# Fitting a nanobody to a FeMo cofactor biosynthesis domain

How do you grip a surface where greasy side chains sit among charges, amides and exposed backbone? Covering the hydrocarbon risks burying a polar group without a partner. That was the problem at this site on a bacterial dinitrogenase iron-molybdenum cofactor biosynthesis domain-containing protein, where a loop, strand residues and a helix meet. Everything said here about structures and binding was inferred by computation, not observed.

Target: MKVGVVLEDEKGLNGDVCAHFGQCKYFLIADIDNDKKKIININIVPNLAQHGGGGCVAVDEILKHNVTHVIAGGMGMGAQQKFLSAAVKVFGCSGKVQTALDNLMKDSLGGIDPCLDHGKGDECH

Starting nanobody: QVQLVESGGGLVQVGGSLRLSCVVSGSVSFINYVGWYRQAPGKRREMVADIFSARNIDYAGSVKGRFTISRDNAKKTSYLQMNNVKPEDTGVYYCRLLYNGEYWGQGTQVTVSS

Here is the predicted structure of the unmutated complex.
């Protein structure tokens, strides 16, 4: 299981989940052994789409890292539909990255709310 | 600028006890994930114990009930308490940190003698 988490800052596991999927500077990519419910490794990569193109371009960027699951505070409907088409599961969570990953491994995360996106800048066309 | 330094290794008799320490220095403010791994000569490095968040502690089956992992974030230090050691516990012990990437210490030798 390969999980992408949008980062509010550069603090890795000590950081916060970003509230707006398409606007965050970095992705944390976590390799998780789903059978053992354990983090195997993490990596931080830049979100090369953070300055334009909105959520759809950010979807293309994170998909290059072969993610199967994505966690964000909020995400526009266009980006959510793009992940669905790529068979990527999307979850909503705010707060600490460590808590989001722990809850994902415990199956305690819910779906992401499209109404959390405050603007049409995150829309795909 | 993240460094991990293990200490506390040495010679220990079968059935004895030893406590290993891993001190984390650099830009890390809080240990979230830390693991202890070991490597015997001619064998692959294997997980011994790890801890993630407040509630995720895991042990290899061969050490469960004998070893205890802990962390003290005031000191940015992880401990591995080794009790009732066996000859098969001999090896180099490494700490592993996940923070904004993966970090390893240089290791500390543990030798169990009869």
């Amino acid at each position: 299981m390969k999980v992408g988490v949008v980062l509010e800052d550069e603090k890795g596991l000590n950081g916060d989940v970003c509230a707006h999927f398409g606007q965050c500077k970095y992705f944390l990519i976590a390799d998780i052994d789903n059978d053992k419910k354990k983090i195997i490794n993490i990596n931080i990569v830049p979100n090369l789409a953070q300055h334009g193109g909105g959520g759809c371009v950010a979807v293309d960027e994170i998909l290059k890292h072969n993610v199967t699951h994505v966690i964000a505070g909020g995400m526009g409907m266009g980006a959510q539909q793009k992940f669905l088409s790529a068979a990527v599961k999307v979850f909503g969570c705010s707060g600490k990255v460590q808590t989001a990953l722990d809850n994902l491994m415990k199956d305690s995360l819910g779906g992401i709310d499209p109404c959390l996106d405050h603007g049409k800048g995150d829309e795909c066309h | 600028q993240v460094q991990l330094v293990e200490s506390g290794g040495g010679l220990v008799q079968v059935g004895g006890s030893l406590r290993l320490s891993c001190v984390v220095s650099g830009s890390v403010s809080f240990i979230n994930y830390v693991g202890w791994y070991r490597q015997a000569p001619g064998k692959r490095r294997e997980m011994v114990a790890d801890i993630f968040s407040a509630r995720n502690i895991d042990y290899a089956g061969s050490v469960k009930g004998r070893f205890t992992i802990s962390r003290d974030n005031a000191k940015k230090t992880s401990y591995l308490q080794m009790n009732n050691v066996k000859p098969e516990d001999t090896g180099v012990y490494y700490c592993r940190l996940l923070y904004n990437g993966e970090y390893w210490g240089q290791g500390t030798q543990v030798t169990v003698s009869s």

Numbering runs sequentially along each chain, with no antibody scheme. Every swap was in the binder and was made on the baseline, meaning the best design up to that point.

## Trial 1: F30A and N32V

The variant carrying F30A and N32V, both in CDR1, was expected to bind more tightly than the starting design. Position 30 hydrogen-bonded to target N14 through its backbone, which alanine did too. Valine at 32 gave up asparagine's hydrogen bonds to target L13 and Q98 but still packed against both, plausibly a better match for the leucine. Binder N56 also gained a bond to the target K37 backbone. This trial could not divide the credit, and both swaps entered the baseline.

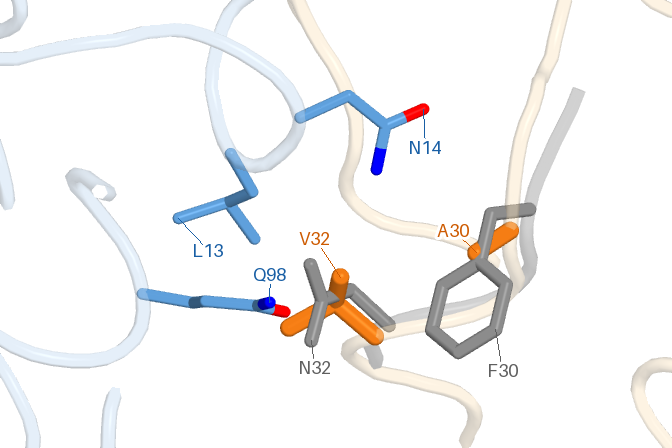
N32V and F30A beside target L13, N14 and Q98, with old side chains in gray, new ones in orange and target residues in blue. These views use one predicted model apiece and draw its polar contacts as dashes; the text goes by what most predictions agree on, which may be fewer bonds.

## Trial 2: L98S

L98S probably left the binder holding the target far less tightly. This CDR3 leucine had rested against target strand residues N41 and I42, and with serine there was no reliable model of the complex. A small hydroxyl side chain presumably could not replace that hydrophobic cover. Leucine stayed.

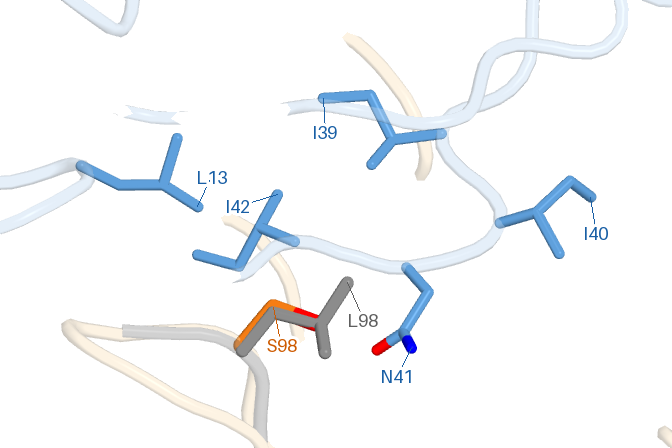
L98S overlaid on the earlier pose, near target L13 and I39 to I42.

## Trial 3: A30P, A54E and R55S

The combination of A30P, A54E and R55S was classed as affinity-enhancing in the prediction. Proline preserved the backbone bond to target N14, while CDR2 position 54 had no consistent contact before or after. Binder R55 had put a positive charge near target K106, whereas serine only grazed D102 and K106. Relief of that repulsion was a reasonable explanation, though no swap was tested alone. All three were carried forward.

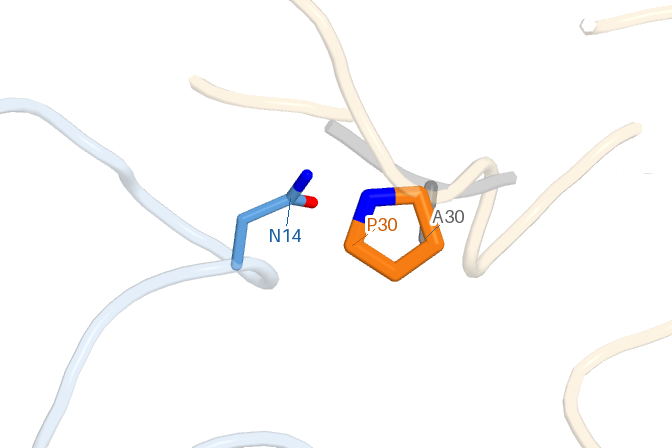
A30P beside target N14.

## Trial 4: Y99F

Introducing Y99F left predicted binding steady. Either ring at this CDR3 position lay against target K11 and N14, and the backbone-to-backbone hydrogen bond with target L13 remained. The tyrosine hydroxyl apparently added little, and the baseline was unchanged.

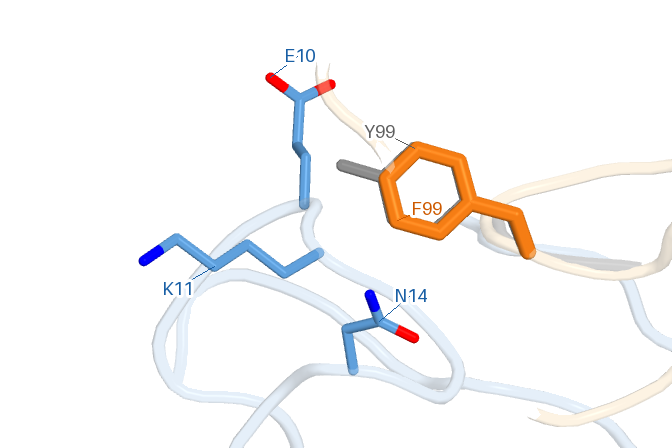
Y99F with target E10, K11 and N14.

## Trial 5: V34I and Y99F

The computed outcome of V34I with Y99F was no real change in binding. Phenylalanine again reproduced tyrosine's contacts, and neither valine nor isoleucine at CDR1 position 34 engaged the target consistently. The extra carbon seemed to have nothing to offer the interface. Neither swap was kept.

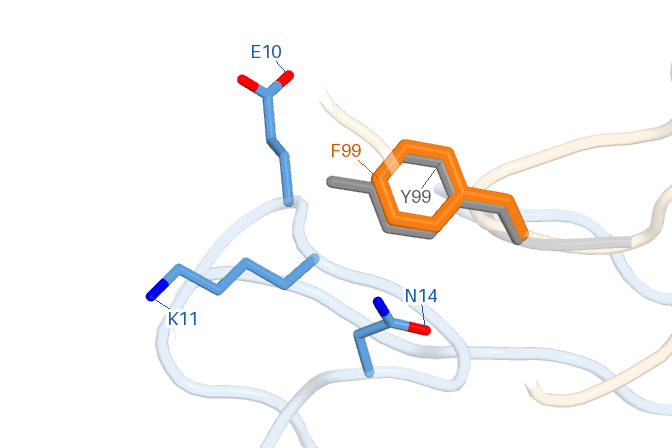
The Y99F swap of this pair, with target E10, K11 and N14.

## Trial 6: Y99V

Y99V was predicted to be favorable for binding. Valine lost the ring's contact with target K11 but kept the packing on N14 and the backbone bond to L13. Losing a contact does not explain a gain, but a beta-branched residue favors an extended backbone and may have steadied that bond. V99 joined the baseline.

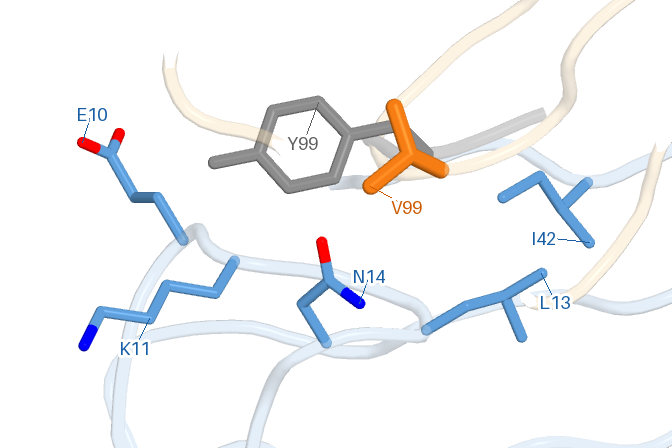
Y99V among target E10, K11, L13, N14 and I42.

## Trial 7: P30T

The P30T variant was expected to bind more tightly than the baseline. Threonine made the same backbone bond to target N14 as proline had, and the new hydrogen bond came from next door, between binder S29 and N14. Releasing proline's constraint may have let CDR1 settle more comfortably against the target loop. T30 was adopted.

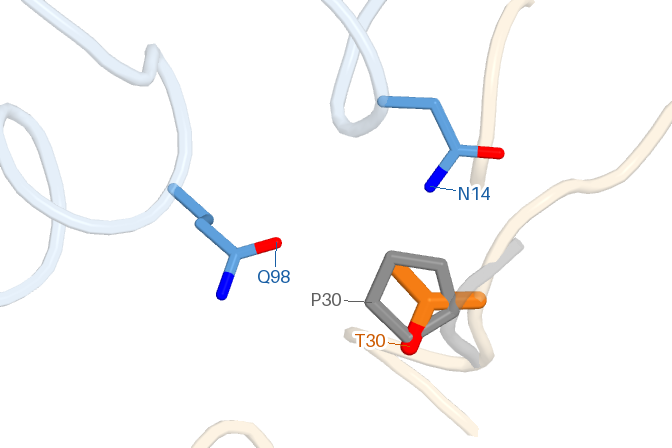
P30T near target N14 and Q98.

## Trial 8: Y33S

Y33S most likely weakened binding a great deal. The CDR1 tyrosine had only brushed target L13 and I39, yet the serine variant could not be placed on the target with confidence. Such light contact hardly accounted for the loss, so the ring may have been supporting neighboring binder residues. Tyrosine was retained.

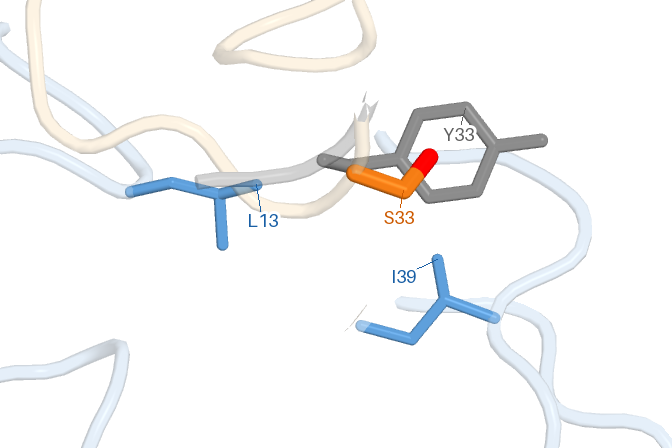
Y33S superimposed on the earlier pose, with target L13 and I39.

## Trial 9: F52L, S55R and V99M

Together, F52L, S55R and V99M were predicted to be strongly affinity-reducing. F52 in CDR2 had nestled among target L13, I39, Q98, L101, D102 and M105, while leucine reached only I39. Binder S55 had by now formed a hydrogen bond to target K106, but arginine found no stable partner. Methionine kept valine's contacts at 99.

Binder S29 also lost its backbone bond to target N14, and S53 its bond to D102, although binder N100 gained one to the E10 backbone. The lost ring was a likely contributor, but the blame could not be assigned here. The set was discarded.

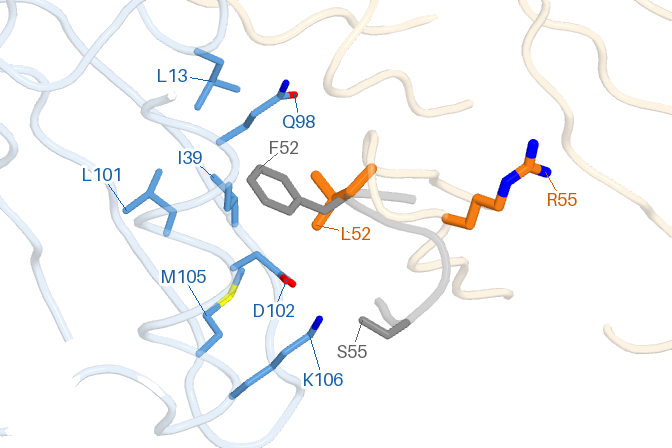
F52L and S55R with target L13, I39, Q98, L101, D102, M105 and K106.

## Trial 10: T30N and L98V

With T30N and L98V introduced, the prediction was much looser binding. No dependable pose emerged to preserve T30's backbone bond to target N14 or binder L98's packing on N41 and I42. Since position 30 had accepted varied side chains and serine at 98 had fared badly, I would suspect valine's shorter reach, though asparagine was not cleared. The baseline stood.

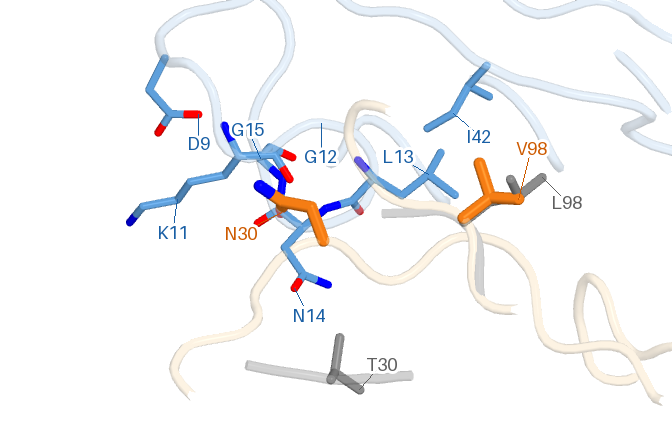
L98V and T30N laid over the earlier pose, near target K11, L13, N14 and I42.

## Trial 11: V28D and I57V

The modelled outcome of V28D with I57V was a loss of binding. V28 in CDR1 had skimmed target N14, and I57 in CDR2 had skimmed K38, but neither replacement held a contact. Binder S29 traded its backbone bond to N14 for packing, and V99 stopped packing there. These peripheral swaps seemed to have disturbed the fit around N14, and both were dropped.

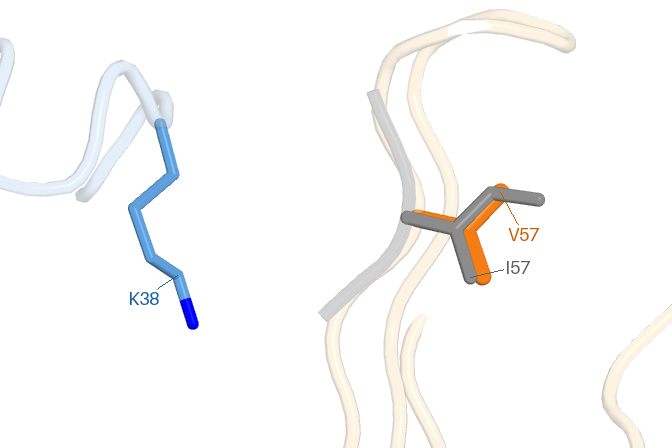
I57V beside target K38.

## Trial 12: V32W, F52L and N100R

The set of V32W, F52L and N100R was computed to be highly unfavorable for binding, and it gave no trustworthy pose. Tryptophan could have crowded the spot where valine met target L13 and Q98, and leucine again removed the ring at 52. Arginine put a long cation where CDR3's N100 had lightly touched target E10, K11, G12, I42 and I44. Any of these could have hurt, and none was kept.

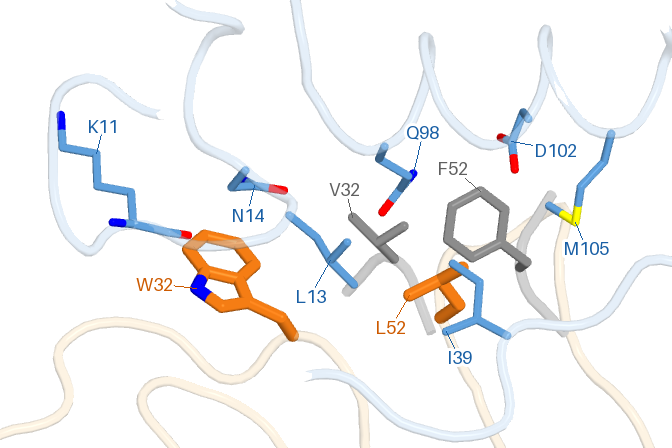
F52L and V32W with target residues including L13, I39, Q98 and M105.

## Trial 13: N100S

The N100S variant was expected to bind far less tightly than the baseline. In place of asparagine's glancing contacts with the target loop and strand, serine just reached target Q81, and binder S55 lost its bond to K106. That suggested a shifted binding pose, although the contacts did not reveal why so small a swap would cause one. N100 stayed.

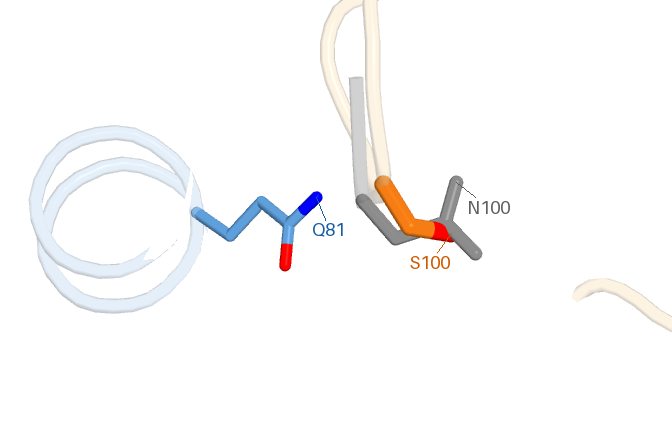
N100S near target Q81, with the old binder laid onto the new pose.

## Trial 14: F52I

F52I probably left binding much weaker. Isoleucine packed only against target K38, abandoning the pocket between L13, I39 and the helix. Binder Y33 picked up packing on L13 and I39 and a hydrogen bond to D102, but V32 came off L13, and S53 and S55 lost their bonds to the helix. This single swap suggested that hydrophobicity was not enough without the ring's size and flat shape. F52 remained.

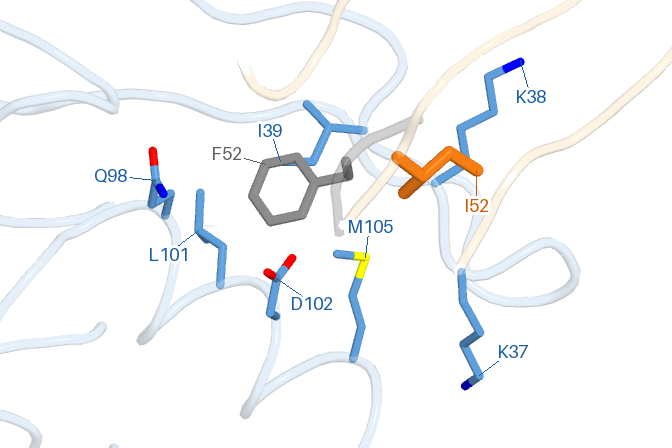
F52I with target K37, K38, I39, Q98, L101, D102 and M105.

## Trial 15: V99P

V99P fell in the strongly affinity-reducing class by prediction, with no convincing bound pose. Tyrosine, phenylalanine, valine and methionine had all kept the backbone bond to target L13. Proline lacks an amide hydrogen and restricts the chain, so it may have broken that pairing. Valine was kept.

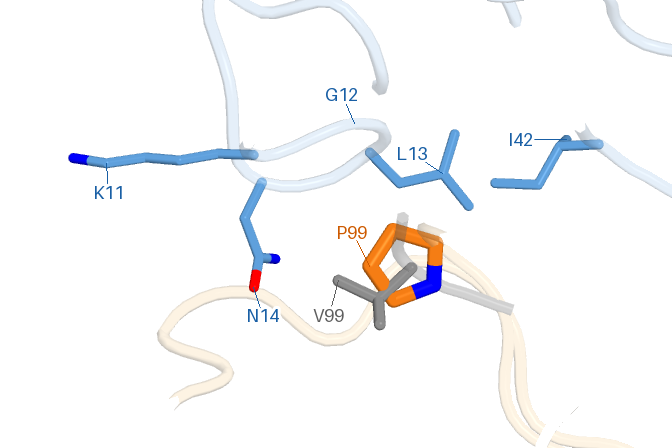
V99P placed on the earlier pose, with target K11 to N14 and I42.

## Trial 16: F52L and N56W

Introducing F52L and N56W gave much looser predicted binding, and the complex could not be modelled reliably. N56 in CDR2 had hydrogen-bonded to the target K37 backbone and to K38, against which it also packed. A bulky indole would struggle to copy that arrangement, but every variant lacking F52 had fared badly, so tryptophan's own cost was unknown. Both were rejected.

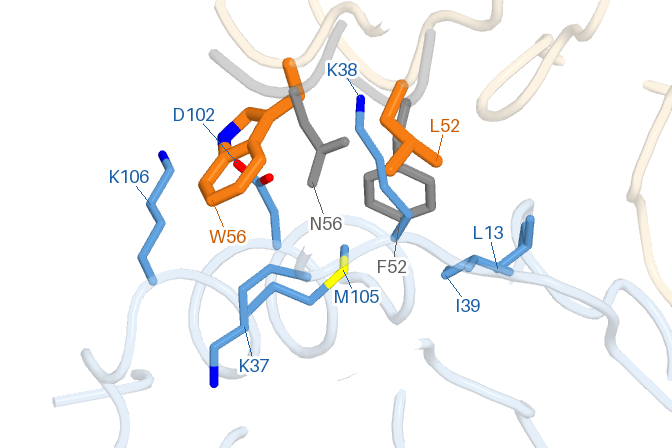
F52L and N56W overlaid on the earlier pose, near target K37, K38, I39 and M105.

## Trial 17: V32N

The predicted outcome of V32N, restoring the original residue, was a loss of binding. Asparagine still packed on target L13 and Q98 and added hydrogen bonds to N14 and Q98, while binder N100 gained one to the E10 backbone. Those bonds perhaps failed to repay the cost of stripping water from an amide beside leucine. The reversal suggested that valine had contributed in trial 1, and V32 stayed.

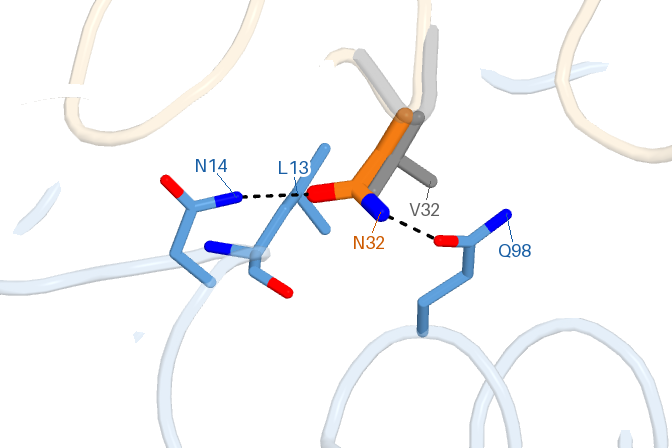
V32N with target L13, N14 and Q98.

## What this target wants from a binder

The best design came from trial 7 and differed from the start by F30T, N32V, A54E, R55S and Y99V. It was predicted to bind far better, with a confidently modelled interface.

Final nanobody: QVQLVESGGGLVQVGGSLRLSCVVSGSVSTIVYVGWYRQAPGKRREMVADIFSESNIDYAGSVKGRFTISRDNAKKTSYLQMNNVKPEDTGVYYCRLLVNGEYWGQGTQVTVSS

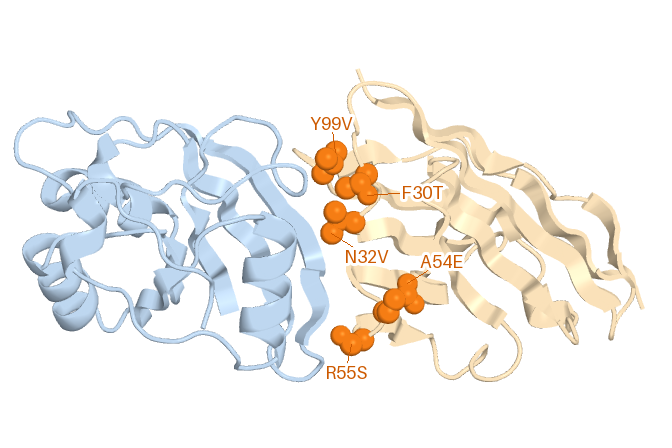
The final complex, with the target pale blue, the binder pale orange and side chains changed from the start as orange spheres.

The predictions favored a hydrophobic center: binder F52 filling the pocket between target L13, I39 and the helix, V32 against L13 and Q98, and binder L98 covering N41 and I42. Along the target loop they favored backbone pairing, with valine at 99 bonding to L13, and serine at 29 and threonine at 30 holding N14.

The modelled rim was polar. Binder S53 and S55 bonded to target D102 and K106, D50, N56 and D58 surrounded K38, and binder R96 bonded to the I40 backbone.

The predictions argued against aliphatic replacements at 52, a smaller residue at 98, proline at 99, asparagine at 32 and, less directly, a positive charge at 55. They also favored leaving Y33 and N100 alone, since serine at either position was costly despite how little those residues touched the target.